Student: The target is a citrus Bet v I/Major latex protein domain-containing protein: MGVSSSAQELKSAIAPLRMFKALILDANNILPNLLPQFIKSLDRVLDAGGAGSVEQINFAEGSEYKYAKHKHQIDEVDEKNLMCKYAMIEGDALIDSLSKQLMRSNFEAAGDGGCICKTTINYHTYRQL

The starting design is a 90-residue minibinder: MSELTFEELLEALNKGDAPGVEEDEIAEAFNAEFERSFKEEREENGDDEEEEEKRYRRMRSFFAFRAIAMLAQAELARLDDEDIDELLRR

Computed backbone of the complex, before any changes:
């Protein structure tokens, strides 16, 4: 796997600011209740009040991911443009130091009061020959 | 009834086109996509057992984060304002 990019675009009836608040700002309260079979908890292990904060996902014990480690740093929180960027800083995806995993989420007005939710995840692995 | 990919299931959930689809069906679709992708990577790369184990763990971690991020967005996007208020306690 050299370079992989995954993107998702979905429409919601929820206003963009509410979606941003729920999924990005309050993720630690929302995600374990939203996806209990996958997420046991999302802990803010370093709180910098936004960008610079570090979060750890603790996966549910019954999930296929129970041995996975995942910590990410919030690199950007742009409340004006309803955008957030994360970078994985610890996890099995970084096991060979040549890998990077980045996520960008943003939320745009749909024109009817709702939201267009966009997420892009990039995974880079560089193999030396 | 049909074997949808993980991404197709997420899109169907967002549109409300998947009555009766449960979270374990989504987990099964994710696992099937992962195993298919890992099989393809293995066929392109040699079989050093130590390197194969590292590739498996990397791909598993990548797929786990991707699946969680996309599923969370899809599940939250289909809720209404009252559901969001309950999750946020507003």
């Amino acid at each position: 796997m050299g370079v992989s990019s995954s993107a998702q675009e979905l429409k919601s009836a929820i206003a963009p600011l509410r979606m941003f608040k729920a999924l990005i700002l309050d993720a630690n309260n929302i995600l374990p209740n939203l996806l209990p079979q996958f997420i046991k908890s999302l802990d803010r292990v370093l709180d910098a009040g936004g960008a610079g904060s570090v979060e750890q996902i603790n996966f549910a014990e019954g999930s296929e991911y129970k041995y996975a480690k995942h910590k990410h740093q919030i690199d950007e929180v742009d409340e004006k443009n309803l955008m957030c960027k994360y970078a994985m800083i610890e996890g099995d995806a970084l096991i060979d130091s040549l890998s990077k995993q980045l996520m960008r989420s943003n939320f745009e007005a749909a024109g009817d009061g709702g939201c267009i939710c966009k997420t892009t995840i990039n995974y880079h692995t560089y193999r030396q020959l | 009834m049909s074997e949808l990919t993980f991404e197709e299931l997420l899109e169907a959930l967002n549109k409300g086109d998947a009555p009766g689809v449960e979270e374990d069906e989504i987990a099964e679709a994710f696992n099937a996509e992962f195993e298919r992708s890992f099989k393809e990577e293995r066929e392109e790369n040699g079989d050093d057992e130590e390197e194969e184990e590292k590739r498996y763990r990397r791909m598993r971690s990548f797929f786990a984060f991707r699946a969680i991020a996309m599923l969370a967005q899809a599940e939250l996007a289909r809720l209404d304002d009252e559901d969001i208020d309950e999750l946020l306690r507003r």

How does it sit?

Tutor: Its third helix carries most of the interface. Binder Phe65 rests against target His70 and Met103, while binder Ile68 and Leu71 meet a greasy patch around target Phe38. On the fourth helix, Asp81 and Asp85 pair with target Arg18. All structures and outcomes here are computed, not measured.

Student: What does E23Q/A64Y/A77I do?

Tutor: It is predicted to be neutral, so the starting design stays. Gln23 trades target Gln37 for Leu35 and Phe38, and Tyr64 reaches target Phe59, but position 77 loses its backbone hydrogen bond to target Ser12. Gains and losses may cancel.

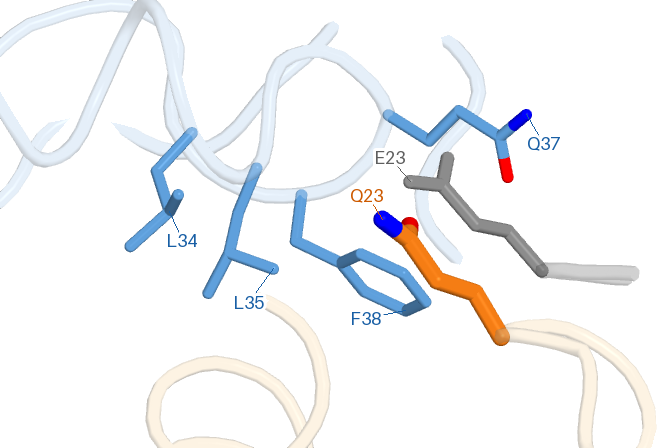
E23Q near target Leu35, Gln37 and Phe38, with the old side chain gray, the new one orange and target residues blue. The close-ups each come from a single predicted structure, whose polar contacts are dashed; the text goes by what most predictions agree on, which may be fewer bonds.

Student: And N31K/R57F/M59F?

Tutor: This mutant is expected to hurt. Asn31 used to touch target Glu64, while Arg57 and Met59 had little contact. The mutant cannot be placed reliably, so the cause is unclear.

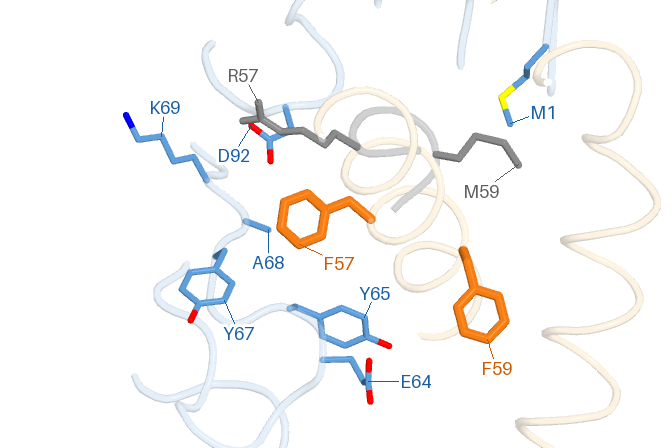
R57F/M59F overlaid on the earlier pose, near target Met1, Tyr67 and Asp92.

Student: What about S61A/Q73F/L76M?

Tutor: It is predicted to be beneficial and becomes the best design so far. Gln73 hydrogen-bonded to target Gln8 and Thr119; Phe73 instead nestles among target Leu10, Leu23, Phe107 and Cys117, nonpolar surroundings that plausibly suit a ring. Ala61 leaves target Asp92 and Ala93 for His70, and Met76 keeps leucine's partners. The three share the credit.

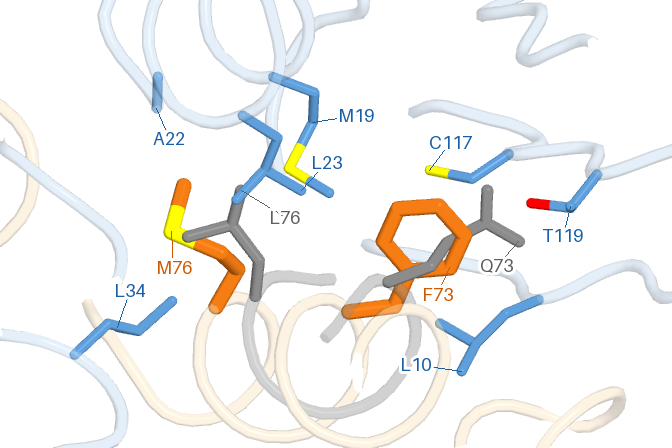
Q73F/L76M among target Leu10, Met19, Leu23, Leu34 and Cys117.

Student: How does E28S/R60I/L71F fare on that background?

Tutor: It is predicted to be severely damaging. Ile60 cannot make arginine's hydrogen bond to the backbone of target Glu64. Phe71 still meets target Leu35 and Phe38, though perhaps with a poorer fit, and position 28 had little contact to lose.

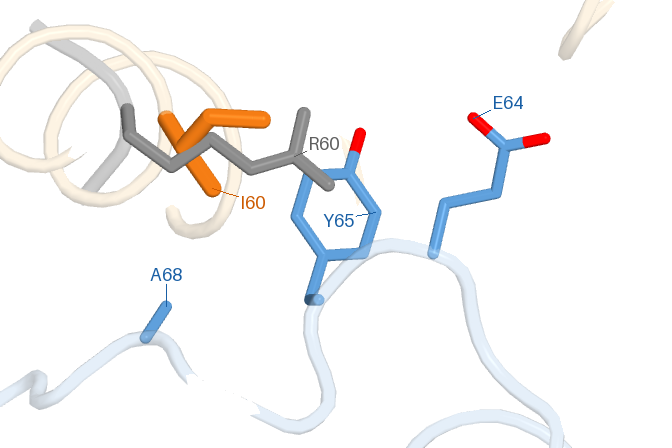
R60I beside target Glu64, Tyr65 and Ala68.

Student: What happens with E44G/R58Y/D85Y?

Tutor: It is expected to reduce affinity. Three salt bridges go: binder Glu44 with target Arg127, Arg58 with target Glu90, and Asp85 with target Arg18. Tyr58 finds target Ser99 and Gln101, apparently too little compensation.

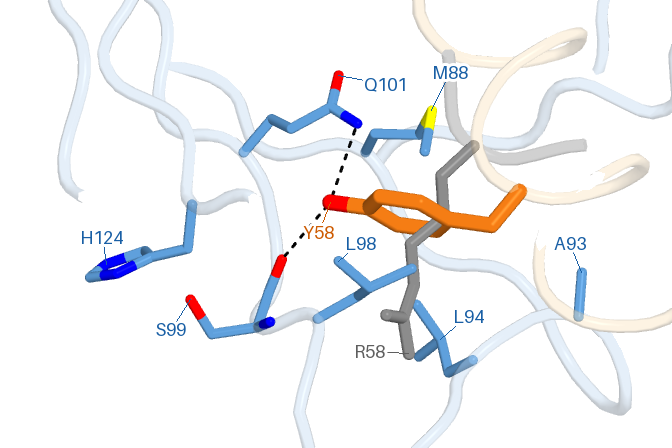
R58Y near target Ser99 and Gln101.

Student: And L13A/R60D/E75R/D85R?

Tutor: The mutant is predicted to be very harmful, and no dependable pose emerges. Leu13 contributed little, and Glu75 lay against target Leu34. Repulsion is a reasonable guess, since Asp60 would sit near target Glu64 and Arg85 near target Arg18.

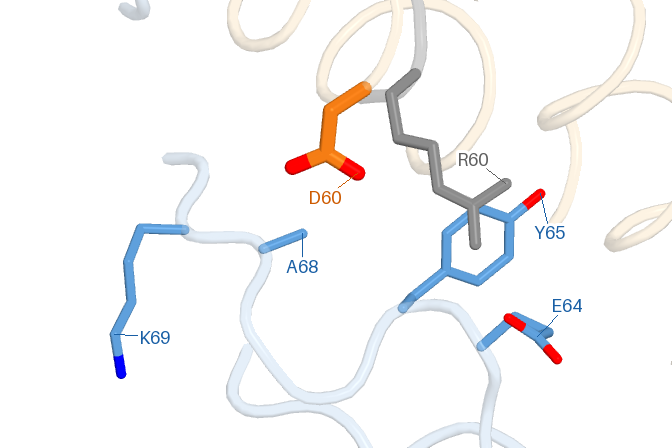
R60D near target Glu64, Tyr65 and Lys69.

Student: What does E41Q/L71R/F73V give?

Tutor: It is expected to hurt badly. The pose shifts, Arg71 loses target Phe38, and Val73 only grazes the pocket phenylalanine occupied. A charge on a greasy patch and an underfilled pocket are likely culprits. Position 41 stays peripheral.

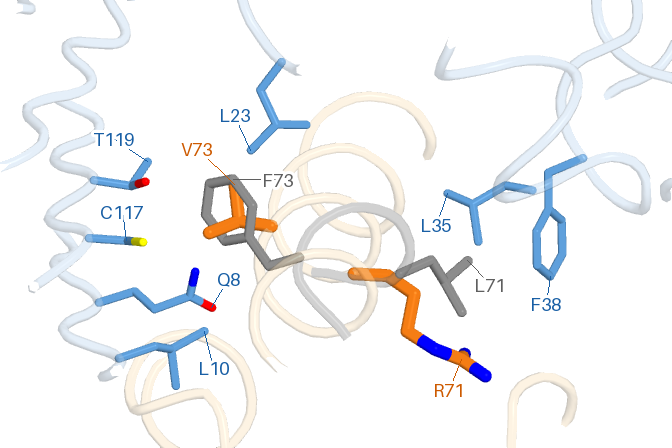
L71R/F73V with target Leu10, Leu23, Leu35, Phe38 and Cys117.

Student: How about F65L/I68V/E75Y?

Tutor: It is predicted to be strongly deleterious. Leu65 exchanges target Ile57, His70 and Met103 for Gln101, and the shorter Val68 no longer reaches target Phe38. Tyr75 adds target Leu35. Thinner packing along the third helix may be responsible.

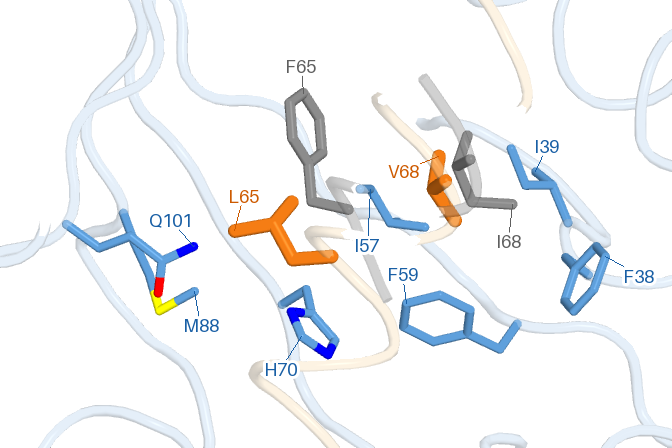
F65L/I68V among target Phe38, Ile57, Phe59, His70 and Gln101.

Student: And A27F/R60F/F73Y?

Tutor: Affinity is expected to fall. The binder shifts, Phe27 lacks alanine's backbone hydrogen bond to target Tyr65, and Phe60 has no lasting partner. Tyr73 hydrogen-bonds to target Ser105 but leaves Leu10, Phe107 and Cys117, as though its hydroxyl draws the ring away.

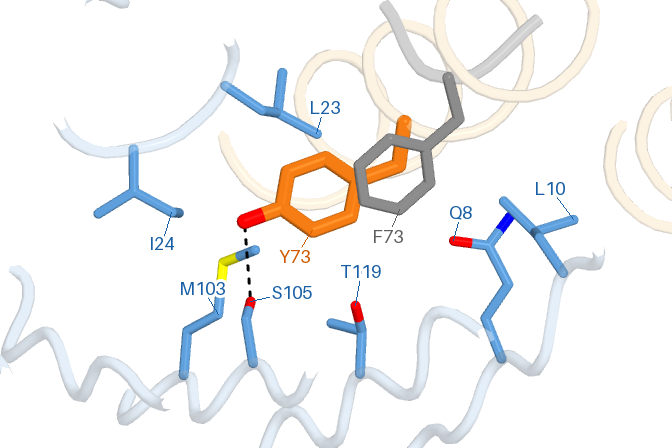
F73Y near target Leu23, Met103, Ser105 and Thr119.

Student: What comes of R58Y/F65D/M70L?

Tutor: It is predicted to be tolerated, leaving the best design so far unchanged. Tyr58 gives up target Glu90 for Ser99, Gln101 and a hydrogen bond to the His124 backbone. Asp65 replaces ring packing with a hydrogen bond to target His72, and Leu70 keeps target Leu10 but loses Gln8. Evidently position 65 need not always be aromatic.

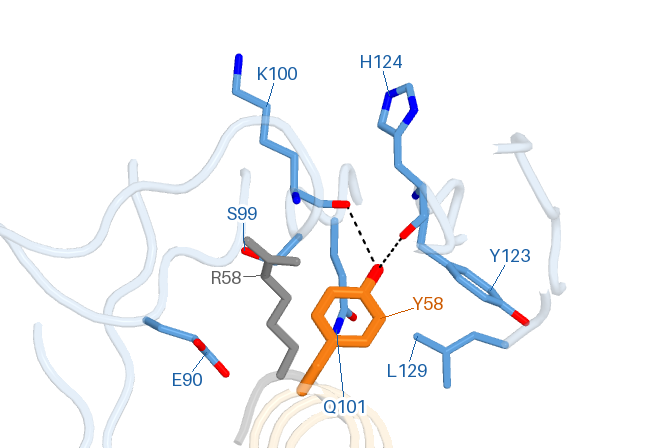
R58Y near target Ser99, Gln101 and His124.

Student: What about A27F/A64L/R66Y?

Tutor: This one is predicted to be harmful. All three positions keep their neighbours: target Phe38 and Tyr65 for 27, Phe59 and Tyr65 for 64, and Ile121 for 66. But the hydrogen bonds from positions 27 and 60 vanish, so extra bulk may disturb the fit.

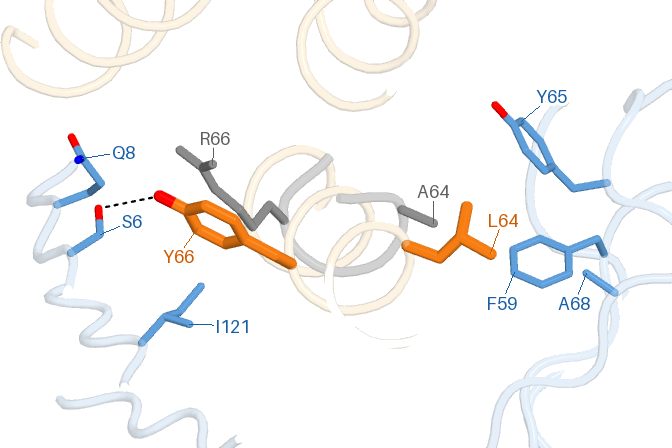
A64L/R66Y beside target Phe59, Tyr65 and Ile121.

Student: And N31K/F62W/F65G/F73T?

Tutor: It is predicted to be deleterious, and the pose moves. Trp62 gains target Gln101 but loses Met88 and Ile121, Thr73 retains only target Leu10 and Cys117, and neither Gly65 nor Lys31 holds a contact. Lost nonpolar packing probably matters.

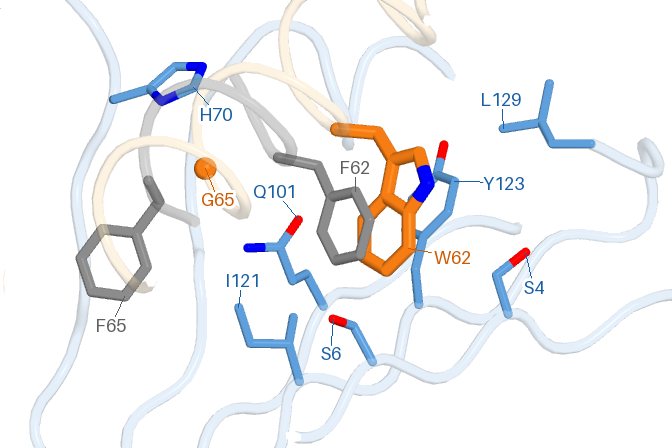
F62W/F65G near target His70, Gln101, Ile121 and Tyr123.

Student: How does F6P/L10N/R58Y do?

Tutor: It is expected to enhance affinity, and its edits are carried forward. Tyr58 swaps the salt bridge to target Glu90 for packing against target Met88, Ile95 and Tyr123. Asn10, where leucine hardly made contact, hydrogen-bonds to the backbone of target Glu9. Position 6 stays off the interface. R58Y has now accompanied a loss, a tie and a gain, so its companions matter.

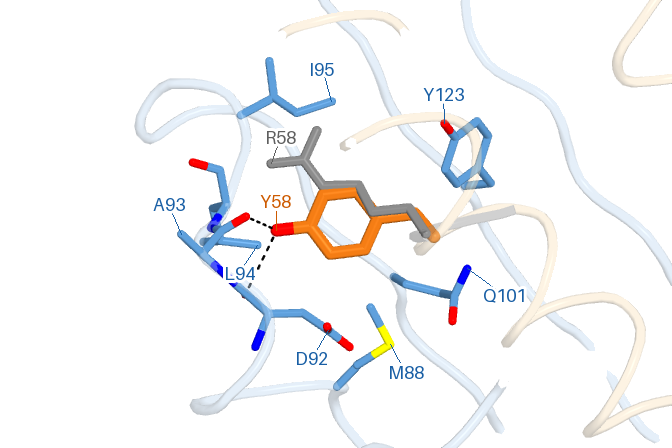
R58Y among target Met88, Ile95, Gln101 and Tyr123.

Student: What does D24K/F30H/K54R do from there?

Tutor: It is predicted to be helpful and becomes the best design so far. In a shifted pose, Lys24 forms a salt bridge with target Glu64, which aspartate could not. Arg54 lies against and hydrogen-bonds to target Tyr126, where lysine had no partner. Position 30 remains marginal.

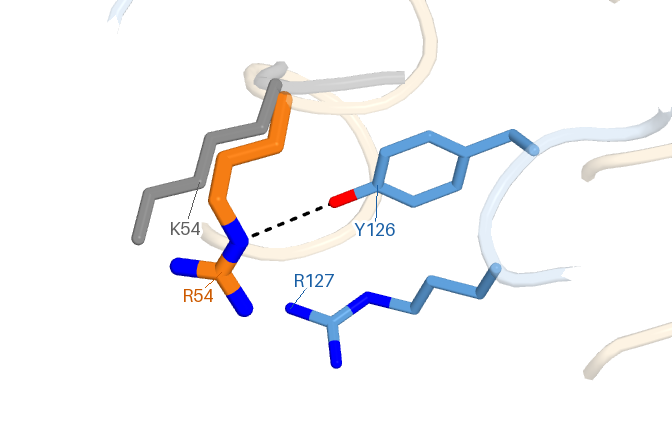
K54R near target Tyr126 and Arg127, with the old binder overlaid on the new pose.

Student: And A12L/L13V/E23P/R90Q?

Tutor: It is predicted to be advantageous, so these edits are kept too. Pro23 retains target Phe38 but loses the hydrogen bond to Gln37, Gln90 leaves target Asn33, and Leu12 and Val13 touch little or nothing. Those contacts don't explain the gain, though the pose shifts and binder Asn10 and Asn14 regain hydrogen bonds to the backbone of target Glu9.

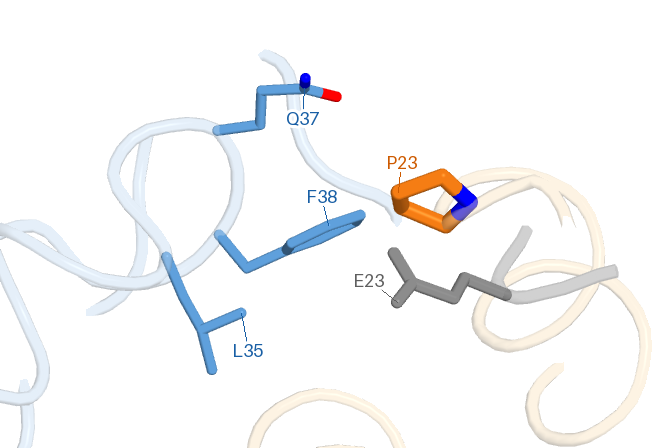
E23P beside target Leu35, Gln37 and Phe38.

Student: What about L71D/L79N/L87F?

Tutor: It is expected to reduce affinity sharply, and the binder sits differently. Asp71 abandons target Leu35 and Phe38, a surface likely inhospitable to charge. Asn79 loses a faint contact with target Leu34, while Phe87 adds target Asn29 and Asn33 to its contact with Ile30.

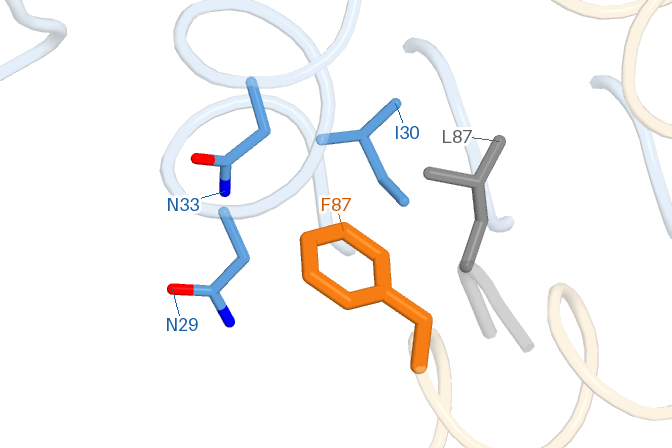
L87F against target Asn29, Ile30 and Asn33.

Student: Which design is best overall?

Tutor: The one combining S61A/Q73F/L76M, F6P/L10N/R58Y, D24K/F30H/K54R and A12L/L13V/E23P/R90Q. It is predicted to be far better than the start, with a confidently modelled interface: MSELTPEELNELVNKGDAPGVEPKEIAEAHNAEFERSFKEEREENGDDEEEEERRYRYMRAFFAFRAIAMLAFAEMARLDDEDIDELLRQ

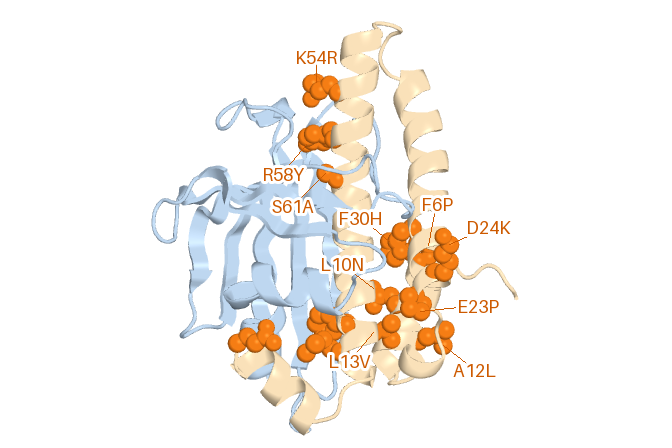
The final complex, with the target pale blue, the binder pale orange and side chains that differ from the start as orange spheres.

Student: So what does this target want?

Tutor: The predictions favor a largely nonpolar face on the binder's third helix: Phe73 against target Leu10, Leu23 and Cys117, Ile68 and Leu71 around target Leu35, Met76 by target Met19, and Phe62 and Tyr58 by target Tyr123. Phe65 packs well near target Met103, though aspartate was tolerated in one combination.

Around that core, they favor Arg60 bonding to the backbone of target Glu64, acids at 81 and 85 facing target Arg18, asparagines at 10 and 14 along the strand at target Glu9, and a small residue at 27.

They argue against charge or an aromatic ring at 71, small or hydroxyl-bearing residues at 73, and replacing Arg60 or Asp85. Every mutant carried several edits, so each single-position preference remains an inference.